Reading mutations in a minibinder against a BsuPI domain protein

The starting design is a 79-residue minibinder with a short hydrophobic stretch near its N-terminus and a long, highly charged tail. The prediction finds no reliable way to seat it on its target, the intracellular proteinase inhibitor BsuPI domain-containing protein from Ardenticatena maritima. Every structure and binding effect here is computed, and none is measured.

Target sequence: MPSARLRIWQDGPPGTELFLNHYRGRAPILGANVAGSDLPALEATRVFDQVEEPRALWIVSDGPSRAANALDKVASTRKAFVDEITFEDVRATFYFDSATWHATDINTPLALDGQPTLHLQTVAFTPSPDLGIIGARLTWRVLASPGEPVQTFVHLFNEQGEKVAQHDGAAQNGWRSAETWQVGDVLTDTHAIRVATLPPGTYTVVVGFYRLRDIAPLTTPDGAGSLTVGTITIAP

Starting binder: DEDLFDNIAFIFIYNKDSDDEDREKKMKKFKKAPRFALRALGNLLSGNDDEDDDDDDDDDDRGRRRRRRRKYPPPWDRR

Backbone model:
């Protein structure tokens, strides 16, 4: 059994060391020791650089804290949020990532009420399921602030045209509110799509945004409420 | 199932401003977190995590699975 490694950028918390006394897994282990309940964004980024991207990741915290939020915010700009679980008052958040992504240029704007608002630059997919998940990484440029909440989606359709898998949510798991987006911002939004139950086949990927207030879609230049961006194949 | 963590890492966050009793209670919980994470990941791989029978149009909210599907699915997204 490979030994875990403890990496602590300052004096480690006692729980991290107690955890290592009982952990027998192979994953690298990082202990974060934050002063008070905060972790500045630069330090949060440095913690992630020590994990050696691209790894799938659990962030485990002893309850709500600004330090845990800072790490979740960085994770949401880099990885796909999958799930959050609570054990007593310990919070654990799981993020998906992969070593391999196949990117395609899309370069298509979406408009809200006829005003170009977001520009989809690229879409990248993981080439095959891992952990029962296909990753979809969307890179958006802000053309105009939507000024209110919008929600993104990534949907899969089978060869019969039926929607068989989806992920909907606020971009970057909501950590950067759409009301604060500024023209020229580039947003990387990575989605985890659960596909463990899907049969082998070719699936069409459709993406977009809608305004939460009235479910109005942001539209392509030809008026569609969604954008077909490619296909993925699940092998036998 | 332990091999599922080859490319999975853990970052632990600990607020050292807690009092000593609270810290010891939290440390006991942290010992269990990896096994809980492994169990949750196993449910993910099955493709049928503890699904709630009252959430038939979204994925995940709160409760046993902690999260339910979104409340406002766009009608045109359901096709």
């Amino acid at each position: 059994m490979p030994s875990a490694r403890l990496r602590i950028w300052q004096d480690g918390p006692p729980g991290t060391e107690l955890f290592l006394n009982h952990y027998r897994g192979r994953a690298p282990i990082l202990g974060a020791n934050v002063a008070g309940s905060d972790l500045p964004a630069l330090e949060a980024t440095r913690v992630f650089d020590q994990v050696e991207e691209p790894r799938a990741l659990w962030i485990v915290s002893d309850g709500p804290s600004r330090a845990a939020n800072a790490l979740d915010k960085v994770a949401s700009t880099r990885k796909a949020f999958v799930d959050e679980i609570t054990f007593e008052d310990v919070r654990a958040t799981f993020y998906f990532d992969s070593a391999t992504w196949h990117a395609t240029d899309i370069n298509t704007p979406l408009a809200l009420d006829g005003q170009p608002t977001l520009h989809l630059q690229t879409v990248a997919f993981t080439p095959s399921p891992d952990l029962g998940i296909i990753g979809a990484r969307l890179t958006w440029r802000v053309l105009a602030s939507p000024g209110e909440p919008v929600q993104t989606f990534v949907h899969l359709f089978n060869e019969q045209g039926e929607k068989v898998a989806q992920h909907d949510g606020a971009a970057q798991n909501g950590w950067r509110s759409a009301e604060t987006w500024q023209v020229g911002d580039v947003l990387t939004d990575t989605h985890a799509i659960r596909v463990a139950t899907l049969p082998p086949g070719t699936y069409t990927v459709v993406v977009g945004f809608y305004r939460l207030r009235d479910i109005a879609p942001l539209t392509t230049p030809d008026g569609a409420g969604s954008l077909t961006v490619g296909t993925i194949t699940i092998a036998p | 199932d332990e091999d599922l963590f080859d490319n999975i890492a853990f970052i632990f966050i600990y607020n050292k401003d807690s009092d000593d009793e609270d810290r010891e209670k939290k440390m006991k919980k942290f010992k269990k977190a990896p096994r809980f994470a492994l169990r949750a990941l196993g449910n993910l791989l099955s493709g049928n995590d503890d699904e709630d029978d009252d959430d038939d149009d979204d994925d995940d909210d709160r409760g046993r699975r902690r999260r339910r599907r979104r409340k406002y699915p766009p009608p045109w997204d359901r096709r």

Mutated positions always belong to the binder. Each mutant is built on, and compared with, the best design so far, called the incumbent.

1. Q: True or false: with F to W at position 10, the binder is predicted to bind less tightly than the starting design. A: False; it is predicted to bind more tightly, and becomes the incumbent. A definite pose appears, with W10, in the binder's strand, resting against target F19, I29, W58 and V60 and making backbone hydrogen bonds to target P28 and L30. The larger ring probably anchors the strand on this hydrophobic patch.

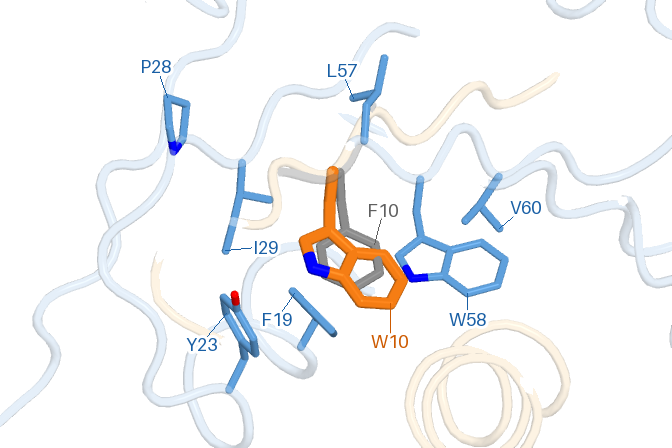
F to W at position 10 near target F19, I29, W58 and V60, with the old side chain gray, the new one orange and target residues blue. Only one of the repeated predictions is pictured each time, with dashes for its possible hydrogen bonds; the text follows the consensus of the predictions, so the two can differ.

2. Q: Do N to G at position 7, I to V at 8, M to A at 27 and F to L at 36 enhance predicted affinity? A: No, it is diminished, and the pose becomes uncertain. N7 hydrogen-bonded to target R55, while I8, M27 and F36 covered nonpolar target residues including F94, L18 and F87. Every replacement is smaller, so lost packing is a plausible cause.

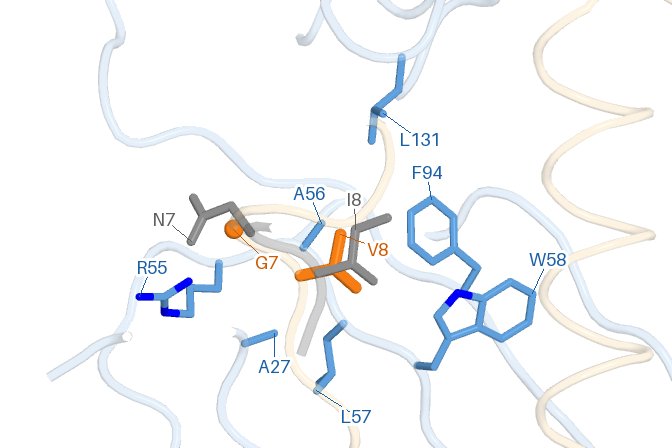
I to V at position 8 and N to G at 7, near target R55, A56, W58 and F94.

3. Q: Are D to P at position 6, F to L at 36 and R to Q at 66 together beneficial, detrimental or neutral? A: Detrimental, by prediction, again leaving no reliable pose. D6 lay against target R26 and F36 against target F87, while R66 had no lasting contact. L36 recurs from the previous mutant but is never tested alone.

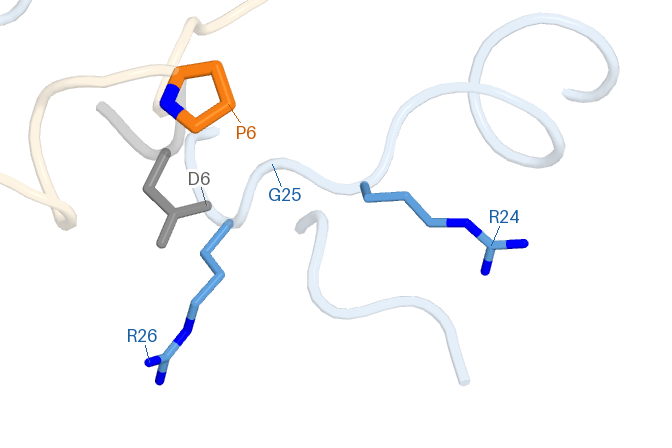
D to P at position 6, overlaid on the earlier pose, near target R24, G25 and R26.

4. Q: Do F to I at position 36 and L to A at 45 weaken predicted binding? A: No, they strengthen it, and both carry forward. In the binder's helix, I36 reaches target I85 as well as F87, and A45 keeps the contact with target L131. Binder D6 also gains a salt bridge to target R26. Isoleucine may fit this nonpolar surface better, though the mutations share the credit.

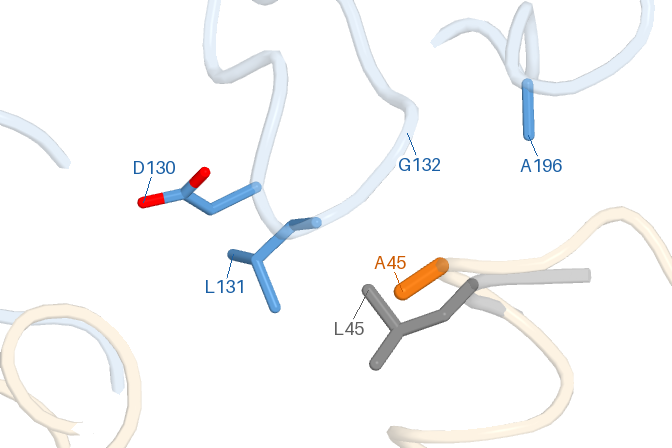
L to A at position 45, near target D130, L131 and G132.

5. Q: True or false: A to K at position 9 gives weaker predicted binding than the incumbent. A: True, so A9 stays. Lysine retains the backbone bonds to target A56 and W58 and adds packing on target P28, V51, R55 and L57. However, binder W10 loses its backbone bond to target P28, so the added contacts may come at a neighbor's expense.

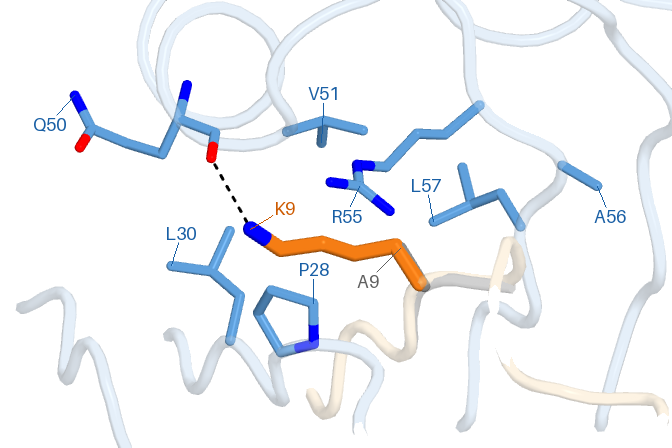
A to K at position 9, near target P28, V51, R55 and L57.

6. Q: Do D to P at position 17, L to M at 41 and Y to R at 72 enhance modelled affinity? A: Yes, and this mutant takes over. P17 gives up contacts with target A35 and G36, M41 covers target W58 and F94 as leucine did, and R72 finds no lasting partner where tyrosine only grazed the target. The pose shifts, but the contacts do not explain the gain.

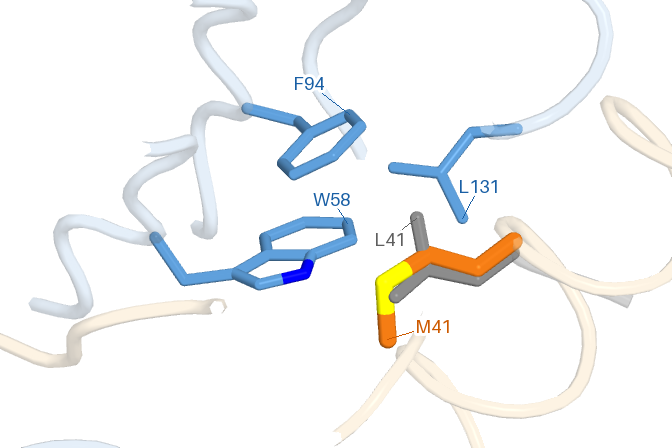
L to M at position 41, near target W58, F94 and L131.

7. Q: Which label suits A to I at position 9, K to Y at 26, P to D at 74 and P to V at 75: beneficial, detrimental or neutral? A: Strongly detrimental in the prediction. Y26 trades a salt bridge with target D62 for a hydrogen bond and packing. I9 adds contact with target L57, but the pose moves and binder W10 leaves target I29. These losses seem likelier causes than the tail mutations, which hardly reach the target.

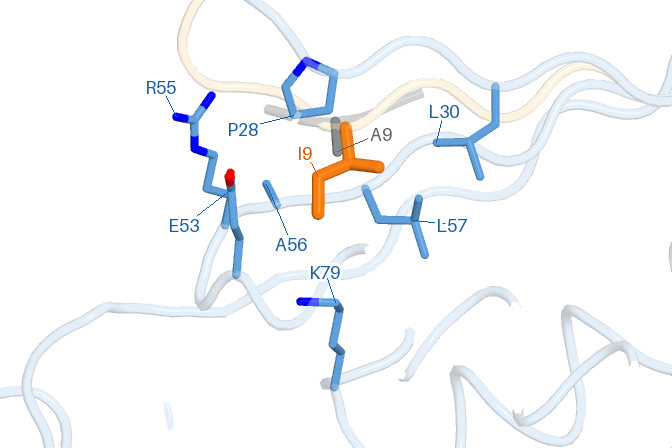
A to I at position 9, near target R55, A56 and L57.

8. Q: Do I to A at position 11, F to M at 12, I to V at 36 and G to Q at 47 weaken computed binding? A: Yes, greatly. The strand keeps its backbone bonds, but A11 loses target F48, V51 and L57, M12 loses target I29, and V36 loses target I85. Closer packing of Q47 on target A196 and T197 does not compensate. Backbone pairing apparently needs hydrophobic side chains to support it.

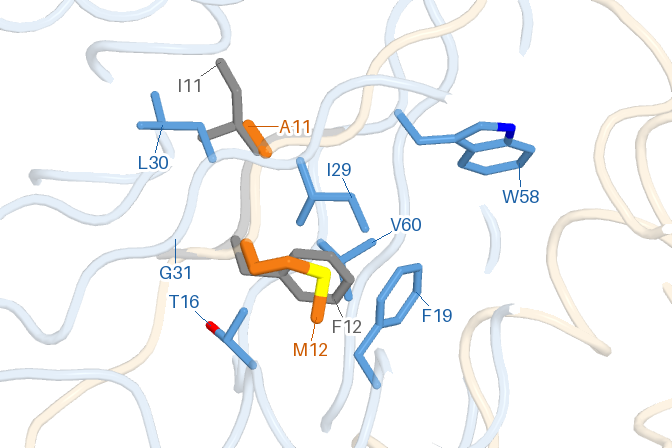
F to M at position 12 and I to A at 11, near target F19, I29, L30 and V60.

9. Q: True or false: R to G at position 69 loosens predicted binding. A: False; it is roughly equal, and the incumbent stays. Neither residue has a lasting target contact from this spot in the tail.

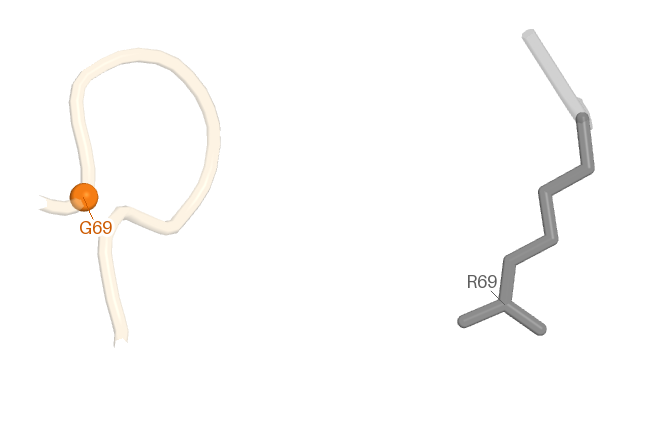
R to G at position 69, with the old binder overlaid on the new pose and no target residue close enough to draw.

10. Q: Do A to K at position 9 and I to L at 11 enhance expected affinity? A: No, it is diminished. K9 forms a salt bridge with target E53, but L11 exchanges target F48, V51 and L57 for L30 and L71. The pose shifts and binder I36 leaves target I85. The new charge pair may not repay the rearranged packing.

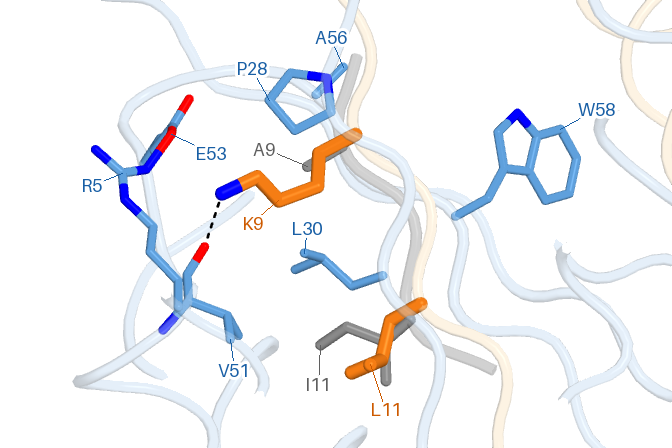
A to K at position 9 and I to L at 11, near target L30, V51 and E53.

11. Q: Are I to W at position 11, Y to F at 14, N to Q at 15 and A to K at 33 beneficial, detrimental or neutral? A: Predicted to be highly detrimental. W11 touches more of the target, including V47 and I59, yet the pose shifts. F14 leaves target N33, and Q15 keeps a backbone bond to target D62. K33 only brushes target F87, where alanine sat against V60 and F87. Crowding at positions 11 and 33 is one possible reason.

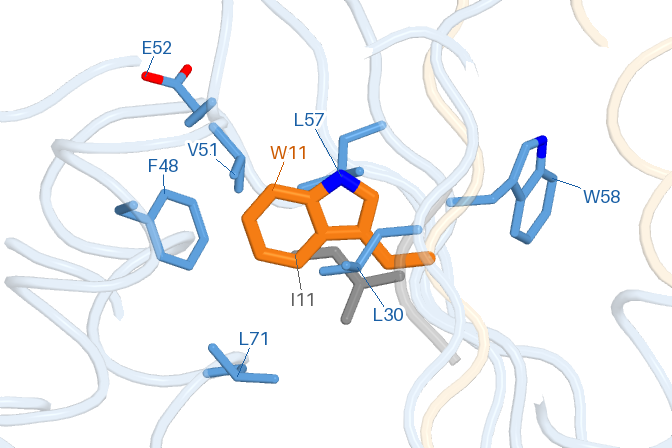
I to W at position 11, near target L30, F48, V51 and L57.

12. Q: Do L to I at position 4, N to Q at 7, P to Y at 34 and A to F at 40 weaken predicted binding? A: No, they strengthen it, giving a new incumbent. In a shifted pose, I4 engages target D130 and L131, Q7 makes a backbone hydrogen bond to target R55, and Y34 meets target Y23 rather than F19 and H22. F40 spans target W58, V82, D83 and I85, where alanine reached only W58. Filling that surface and removing a helix proline could each help, but neither is isolated.

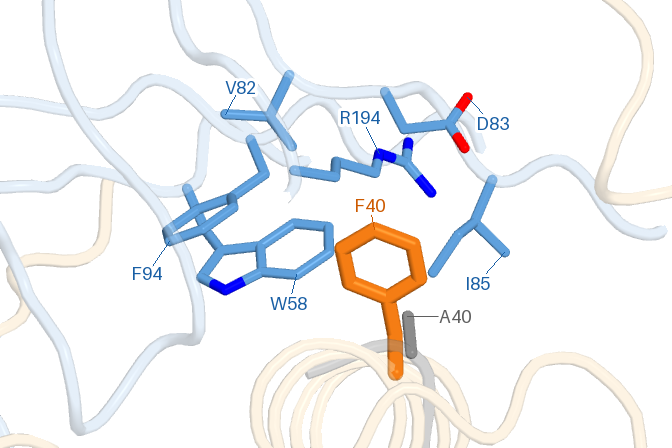
A to F at position 40, near target W58, V82, D83 and I85.

13. Q: True or false: P to S at position 74 lowers predicted affinity. A: False; it is about equal, so P74 remains. Neither side chain holds on to the target, and the contacts exchanged elsewhere seem to balance.

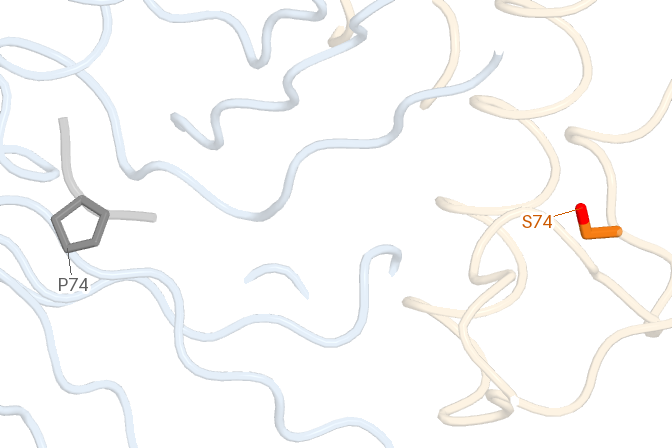
P to S at position 74, with the old binder overlaid on the new pose and no target residue within drawing range.

14. Q: Do I to E at position 11, N to E at 15, L to I at 38 and W to Y at 76 enhance computed affinity? A: No, it falls sharply. E11 loses packing on target L30 and L57, and E15 loses hydrogen bonds to target G36 and D62. Position 38 stays off the interface, while Y76 finds new partners, including target F153 and Y210, as the pose moves. A charge in the strand's hydrophobic site is probably costly.

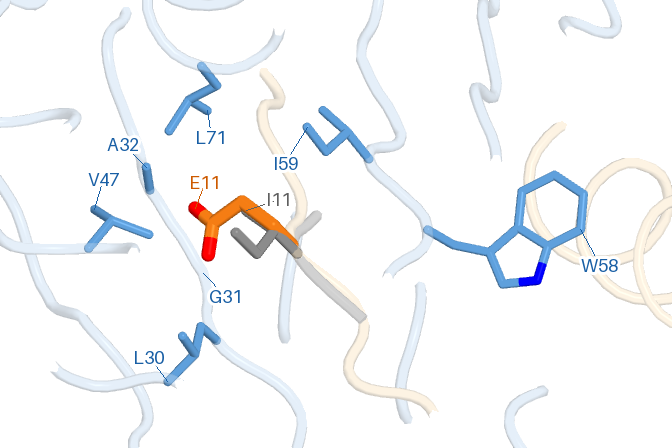
I to E at position 11, near target L30, V47, I59 and L71.

15. Q: Choose a label for Y to Q at position 14 with M to P at 41: beneficial, detrimental or neutral. A: Severely detrimental, as modelled. Q14 keeps its backbone pairing but loses packing on target G15, L18 and A32. P41 abandons target W58 and F94, and proline may also distort the helix.

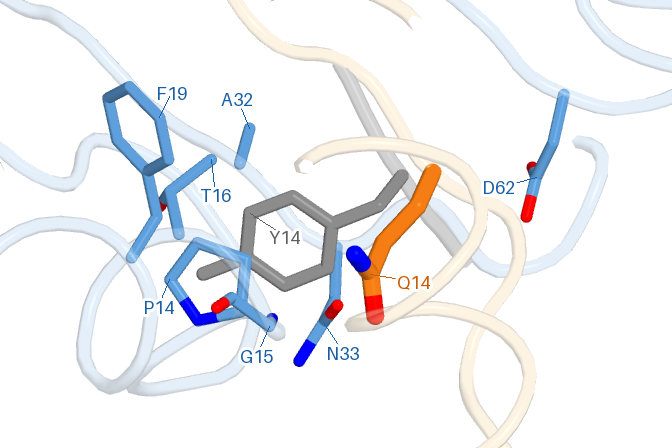
Y to Q at position 14, near target G15, T16, A32 and N33.

16. Q: Do I to L at position 4, R to K at 23, S to A at 46 and R to A at 70 weaken predicted binding? A: No, it looks unaffected, and the incumbent stands. L4 keeps target L131 but not D130, and K23 eases away from target L18. S46 and R70 only skimmed the target, so these sites appear peripheral.

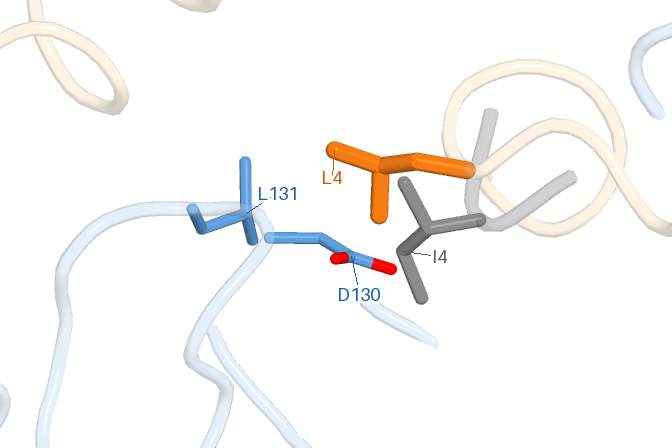
I to L at position 4, near target D130 and L131.

17. Q: True or false: A to K at position 9 with R to G at 69 gives weaker predicted binding. A: False; it is roughly equal, and neither is kept. G69 again makes no lasting contact. K9 pairs with target E53 but sits near the like charge of target R55, and binder W10 loses its backbone bond to target P28. These effects may cancel in this background.

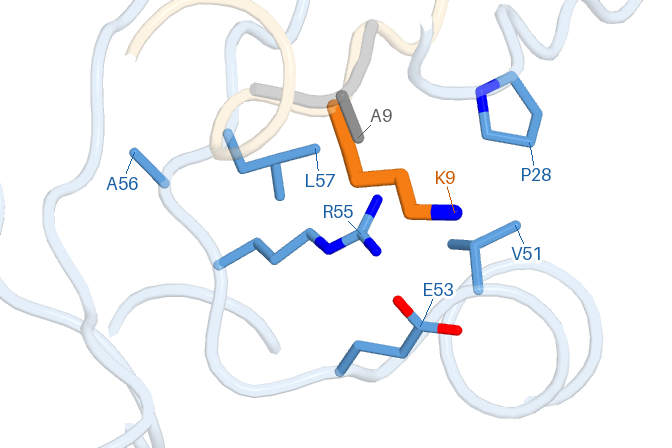
A to K at position 9, near target P28, E53 and R55.

The best design overall is mutant 12, which accumulates the mutations of mutants 1, 4, 6 and 12. It is predicted to bind far better than the start, with a confidently modelled interface.

Final binder: DEDIFDQIAWIFIYNKPSDDEDREKKMKKFKKAYRIALRFMGNLASGNDDEDDDDDDDDDDRGRRRRRRRKRPPPWDRR

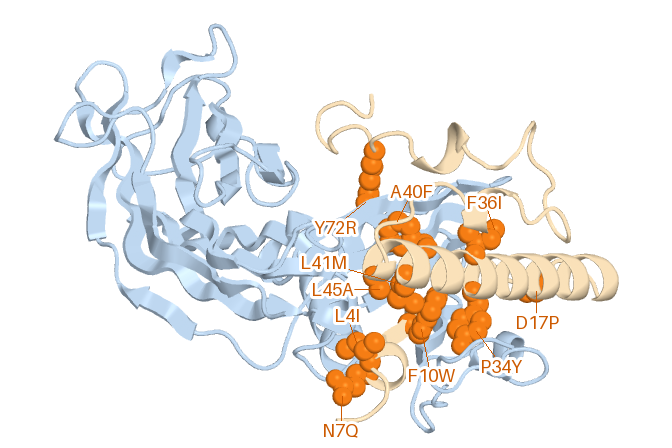
The final complex, with the target pale blue, the binder pale orange and side chains that differ from the start as orange spheres.

The predictions favor a binder strand, positions 9 to 14, whose backbone pairs with target P28 to V34 on one side and A56 to D62 on the other. Tryptophan at 10, against target I29, W58 and V60, is the only gain traced to a single mutation. Combined mutants suggest keeping a small residue at 9, isoleucine at 11, phenylalanine at 12 and tyrosine at 14.

In the helix, they favor nonpolar A33, I36, F40 and M41 over target F87, I85, W58 and F94, with K26 pairing with target D62. Tail positions 69 and 74 tolerate the changes tried. The features to avoid, each seen within combined mutants, are a charge or a change of size at 11, lysine at 33, proline at 41 and smaller side chains across the hydrophobic interface.